Side-chain recognition between a nanobody and an RNA 3'-terminal phosphate cyclase domain-containing protein

The target is an RNA 3'-terminal phosphate cyclase domain-containing protein from Magnoliopsida.

Target sequence: MEKPSYMRFKGSRHFRQRLLLSTLSHRSIIVEEIRSNETPPGLRSYEISLLRLIEKISDDCKVEINETGTKLKYKPGVLMGGRNLVHDCGVGRSIGYFLEPLVVLGLRGKKPLSIRLKAC

Starting nanobody, numbered sequentially along the chain: EVQLVESGGGLVQPGRSLTLSCAASGFTVDDAIMGWYRQAPGKQRELVAAILDELTYYADSVKGRFTISRDNAKNSIYLQMNSLRPEDTALYYCARLELGLRGAERVWGQGTQVTVSS

Predicted structure:
């Protein structure tokens, strides 16, 4: 039985949890209608920053976001970890927002992860 | 108050099947990542399976043999365990996987024992 190419979700709820479980299960996801009725619509800067962090520690990870940020296509890669990594977490959320998923992902990775998180 | 009650464990022969159940109260199971953990004697507790919406995760050791599912009407999750092996012998726990929680604050039930013995 062929698996679907992407599993579909709507809205912004459970954003970090969806990314986490997608990455752990190696299942690609599409998240649509992300804050479509809000001003501004779409993903927030801290959500985009988290996606960039996951890309930084992954091989063959693919992230596609539409112009308004209301649709995300996420293809998880292989968690590689790394040393001497630096990530600027930006504004709008504390370091904990980024650290919590990394702890779970790092526990499942094959290599140690050493990363410095910079907060505003 | 959040409570999780596991049931369905038992003693079975290798190659047989069991279904574990976890009834939740104090929250709705479709609003969280729900998971099954197991702890064999002398080993650390490990995540066996997890579910959020239609997205599922399985540990490599159980993939293809175990199936996690959710019944929102009964506010419950299940673990169907097929082709059981002696290595599956463990105390099985239901848990809610929460980002932002310290591990020590996670609510666990008493667990349900699964023993696979030839």

All structures and binding outcomes here are computed predictions, not measurements.

1. The L55I mutant is predicted to bind far less tightly than the starting nanobody, which serves as the first template. Binder L55, in CDR2, nestles among target M7, F9, L21, R27 and I29, and with isoleucine there the complex cannot be modelled reliably. Isoleucine is equally large and hydrophobic but branches nearer the backbone, which suggests that this patch is selective for shape.

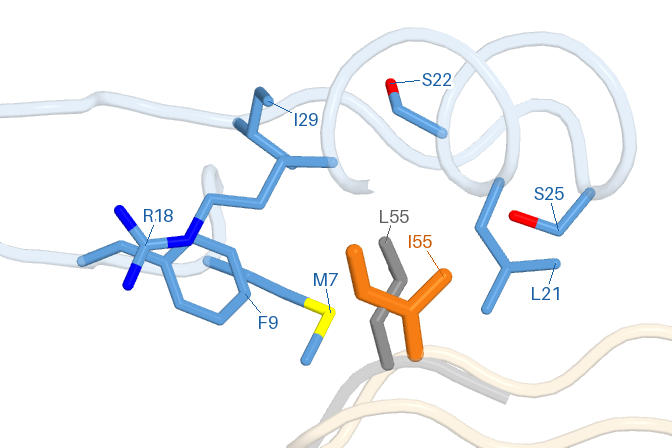
L55I, with the old side chain gray, the new one orange and target residues including M7, F9, L21 and I29 blue. The close-ups each come from a single predicted structure, whose polar contacts are dashed; only those that persist from model to model count as bonds in the text.

2. For L52F/L55F, the predicted comparison with the template comes out far worse. Binder L52, also in CDR2, lies against target H14, Q17 and R18, and replacing both leucines leaves no dependable binding geometry. The rings may be too bulky, although this mutant cannot separate their effects.

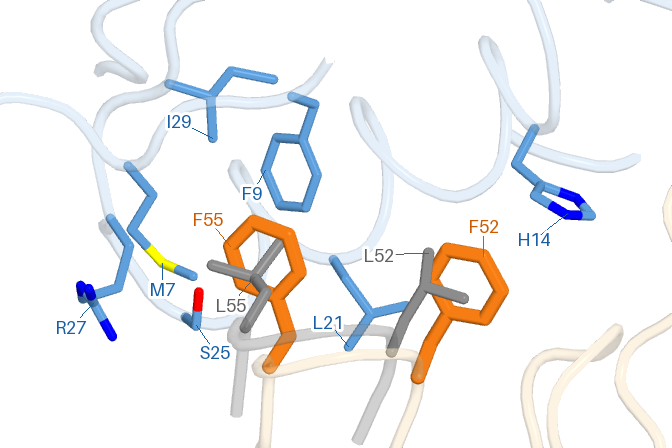
L52F/L55F among target residues including F9, H14, L21 and I29.

3. Once Y57W is made, the binder is expected to grip the target more loosely than the template does. The CDR2 tyrosine rests on target L24 and S25 and hydrogen-bonds to R108. Tryptophan is larger and lacks the hydroxyl, either of which could matter, but its placement is too uncertain to tell.

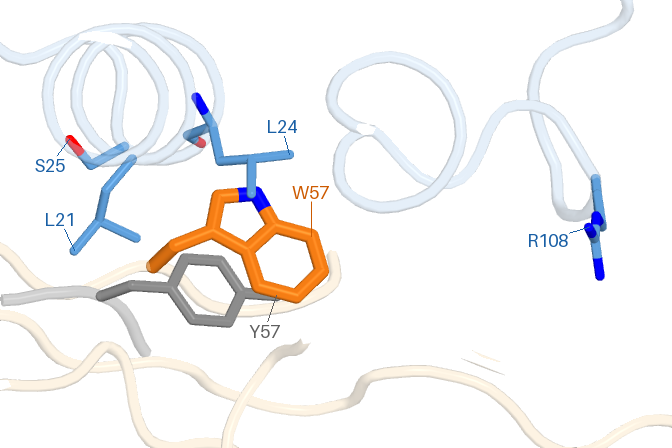
Y57W beside target L21, L24, S25 and R108.

4. With D31Y/L55I, the modelled association deteriorates sharply. Binder D31, in CDR1, forms a salt bridge with target R13 and a backbone hydrogen bond to H14. The mutant yields no trustworthy structure, and although tyrosine removes the charge, L55I alone is enough for a loss of this size.

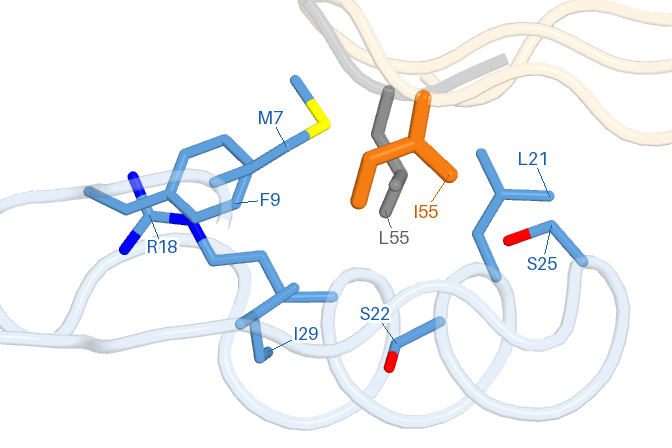
The L55I mutation of D31Y/L55I, near target M7, F9, L21 and I29.

5. The D31P/L55I complex is predicted to be much weaker than that of the template. Proline cannot keep the salt bridge to target R13 and restricts the backbone, but no reliable geometry shows the consequences. The accompanying L55I again masks any effect of position 31.

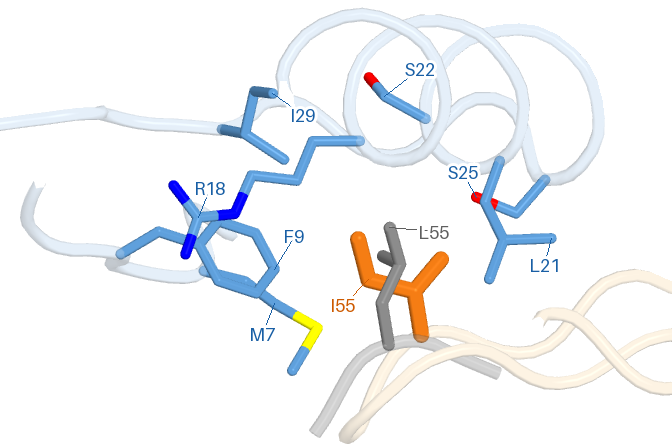
The L55I mutation of D31P/L55I, near target M7, F9, L21 and I29.

6. Set against the template, D53E is far better in predicted binding, and this mutant becomes the new template. Aspartate and glutamate at this CDR2 position both lie against target F9 and form a salt bridge with R18, so the contacts alone do not explain the gain. The extra methylene plausibly lets the carboxylate meet the arginine with less strain.

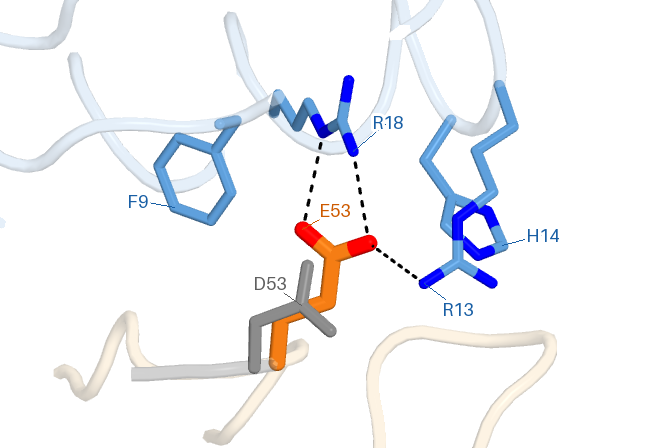
D53E with target F9, R13, H14 and R18.

7. Once T56I/G100T is made, the binder is expected to grip more tightly, and both mutations join the template. In CDR2, T56 grazes target S25, while isoleucine also reaches L21. In CDR3, G100 shares a main-chain hydrogen bond with target E100, whereas threonine brushes G96 and E100. Added nonpolar surface or a less flexible loop could help, but neither mutation can be credited alone.

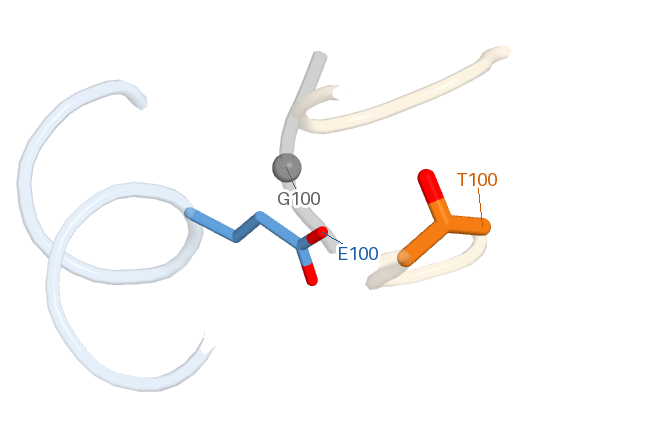
G100T near target E100, with the old binder superimposed on the new pose.

8. With G103Q/R106L, the modelled association improves, and this CDR3 pair is carried forward. Position 103 exchanges a backbone hydrogen bond to target E100 for a glancing contact. Binder R106 has no stable partner, whereas leucine settles on target V104, a natural hydrophobic match. Elsewhere, binder D31 and I33 gain backbone hydrogen bonds to target Q17, and I33 meets target L20, while binder L99 loses its backbone bond to target R16. The benefit may come from either mutation or from this wider adjustment.

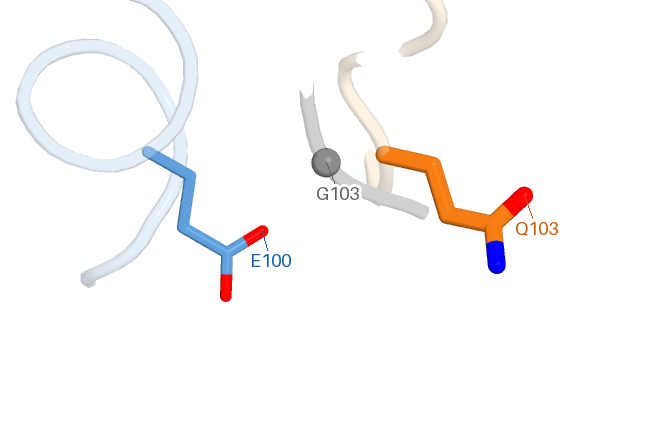
G103Q beside target E100.

9. The L55F mutant is predicted to bind far less tightly than the template. The leucine now contacts target M7, F9, R18, L21, R27 and I29, and phenylalanine gives no credible arrangement. Tested alone, this mutation suggests that the site cannot take a broad, rigid ring, even when the rest of the interface has improved.

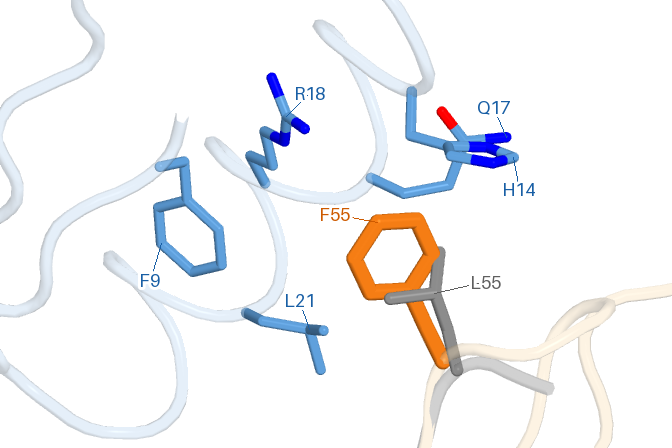
L55F with target F9, H14, Q17, R18 and L21, the old binder superimposed on the new pose.

10. A50V and the template come out roughly equivalent in predicted binding, and the mutation is not kept. The CDR2 alanine only skims target L21, and valine adds equally light contacts with L24 and L105. Binder I33 gains packing on target L21, while binder D31 loses its backbone bond to target Q17. There appears to be room for valine, but little reward for it.

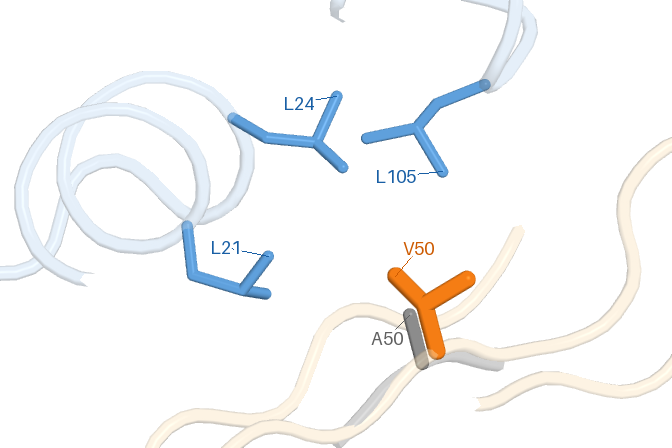
A50V near target L21, L24 and L105.

11. Once D31Q is made, the binder is expected to grip about as tightly as the template, which stays unchanged. Binder D31 at this stage makes a backbone hydrogen bond to target Q17, and glutamine lightly touches H14 and Q17. The negative charge therefore seems dispensable in this setting.

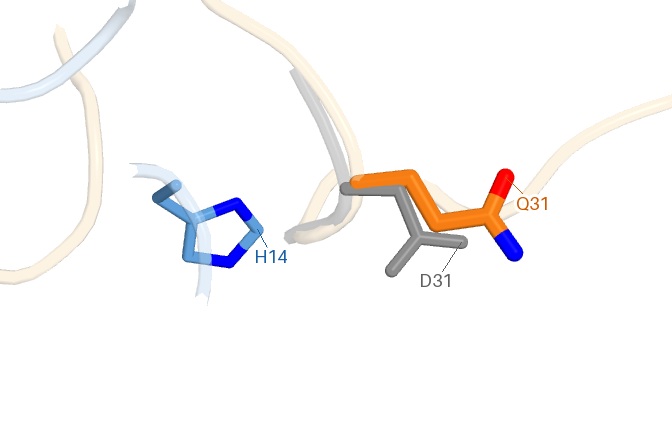
D31Q beside target H14.

12. With A32N/E105M, the modelled association deteriorates. Binder A32 in CDR1 grazes target Q17, and binder E105 in CDR3 grazes target V104, but neither replacement keeps a steady contact. Binder L101 gains packing on target L99 and E100, yet binder D31 and I33 lose their backbone bonds to target Q17, and I33 leaves target L20. A loosened CDR1 may be the cost, though which mutation causes it is unresolved.

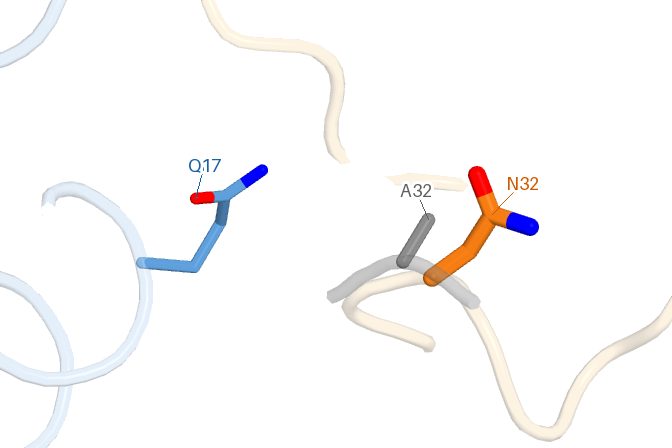
A32N beside target Q17.

13. The D31F/L99W complex is predicted to be far weaker than that of the template. Binder L99, in CDR3, fits against target R16, Q17 and P101, while binder D31 bonds to that same glutamine. The mutant cannot be placed with confidence. Since position 31 tolerates glutamine, crowding by tryptophan is a reasonable suspicion, but the phenylalanine may also contribute.

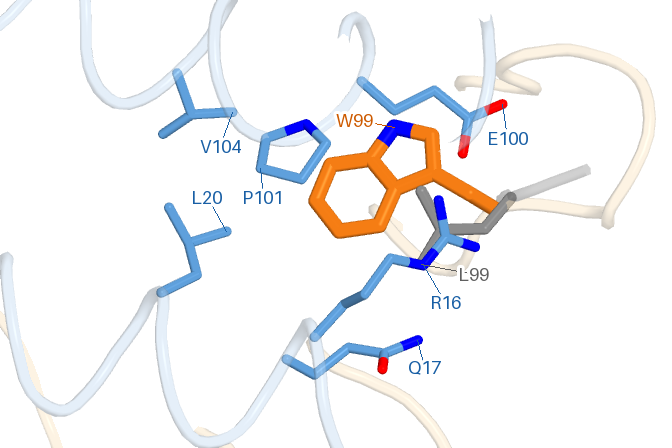
L99W among target residues including R16, Q17, L20 and P101.

14. For E105W, predicted binding is about level with the template, which keeps its glutamate. Both side chains make only marginal contact with target V104, and the mutant loses the backbone bond from binder D31 to target Q17. Such indifference to size and charge suggests a position at the rim of the interface.

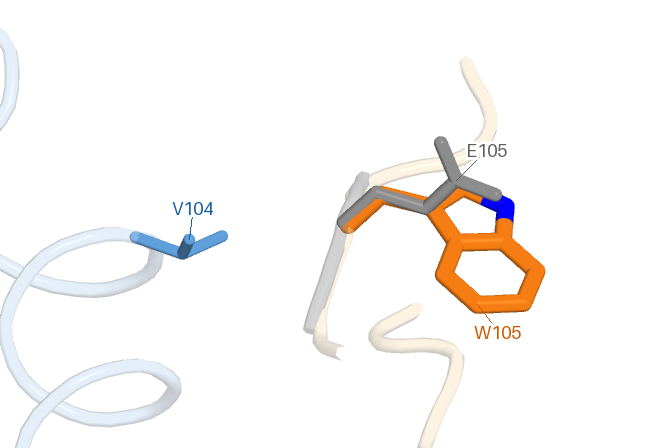
E105W beside target V104.

15. Once L52Y is made, the binder is expected to hold the target more loosely than the template does. Tyrosine keeps the leucine's packing on target H14 and Q17, exchanges R18 for L21 and adds a hydrogen bond to H14. Binder I33 also gains contact with target L21, but both CDR1 backbone bonds to target Q17 disappear. The new contacts apparently fail to repay that disturbance.

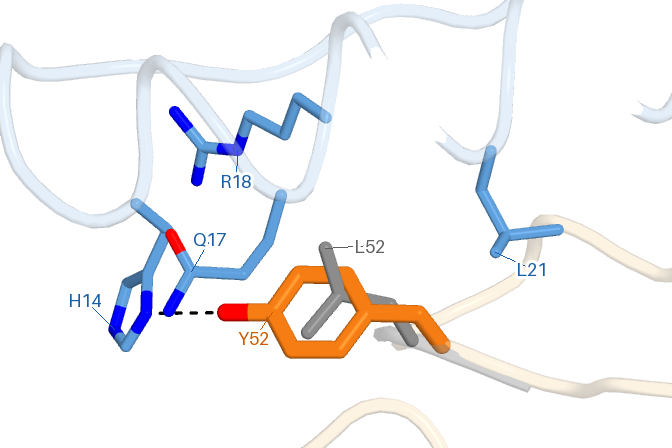
L52Y with target H14, Q17, R18 and L21.

16. With L55Y, the modelled association deteriorates greatly. No reliable structure replaces the leucine's fit against target M7, F9, L21 and their neighbours. Tyrosine brings both bulk and a polar hydroxyl to a largely nonpolar site, but the similar results for isoleucine and phenylalanine point to shape as the common factor.

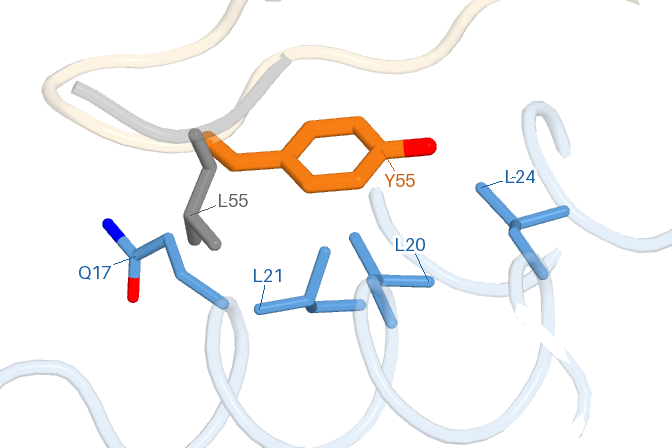
L55Y with target Q17, L20, L21 and L24, the old binder superimposed on the new pose.

17. The T100L mutant is predicted to bind less tightly than the template. Binder T100 here makes a backbone hydrogen bond to target R16, whereas leucine finds no lasting contact. Both CDR1 backbone bonds to target Q17 are also lost, as is the packing of binder I33 on target L105. Threonine may support a CDR3 conformation that keeps the neighbouring loop seated.

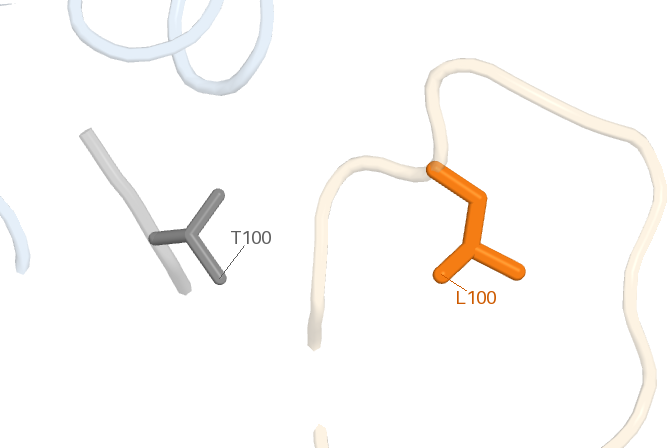
T100L, with the old binder superimposed on the new pose and no target residue near enough to draw.

The best design overall is mutant 8, which carries D53E/T56I/G100T/G103Q/R106L. Its interface is modelled with confidence, and it is predicted to bind far better than the starting nanobody.

Final sequence: EVQLVESGGGLVQPGRSLTLSCAASGFTVDDAIMGWYRQAPGKQRELVAAILEELIYYADSVKGRFTISRDNAKNSIYLQMNSLRPEDTALYYCARLELTLRQAELVWGQGTQVTVSS

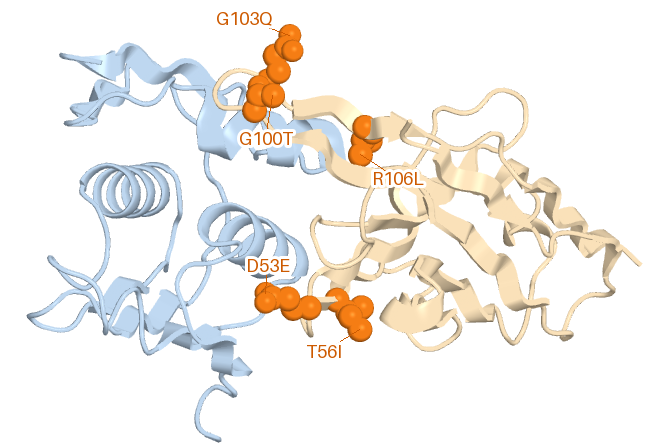
The whole final complex, with the target pale blue, the binder pale orange and the side chains that differ from the start as orange spheres.

Against this target, the predictions favor a closely fitted CDR2. Leucine at binder position 55 suits the patch around target M7, F9, L21 and I29, and glutamate at 53 pairs with target R18. Leucine at 52 lies against target H14, Q17 and R18, and tyrosine at 57 covers target L24 and S25. In CDR1, the favored arrangement has backbone hydrogen bonds from D31 and I33 to target Q17. The I33 bond appears the more important, since mutants that lose the D31 bond but keep this one hold their predicted binding.

CDR3 supplies a largely nonpolar surface, with L97 on target L105, L99 and A104 on target P101, L101 on target R93 and L106 on target V104. Binder T100 adds a backbone bond to target R16, and framework Y37 bonds to the backbone of target L105. Binder positions 31, 50 and 105 each accept a substitution without evident gain. The predictions disfavor isoleucine or aromatic rings at 55, tyrosine at 52, tryptophan at 57, leucine at 100 and, less certainly, tryptophan at 99. Where the interface is already snug, they favor matching shape over added bulk.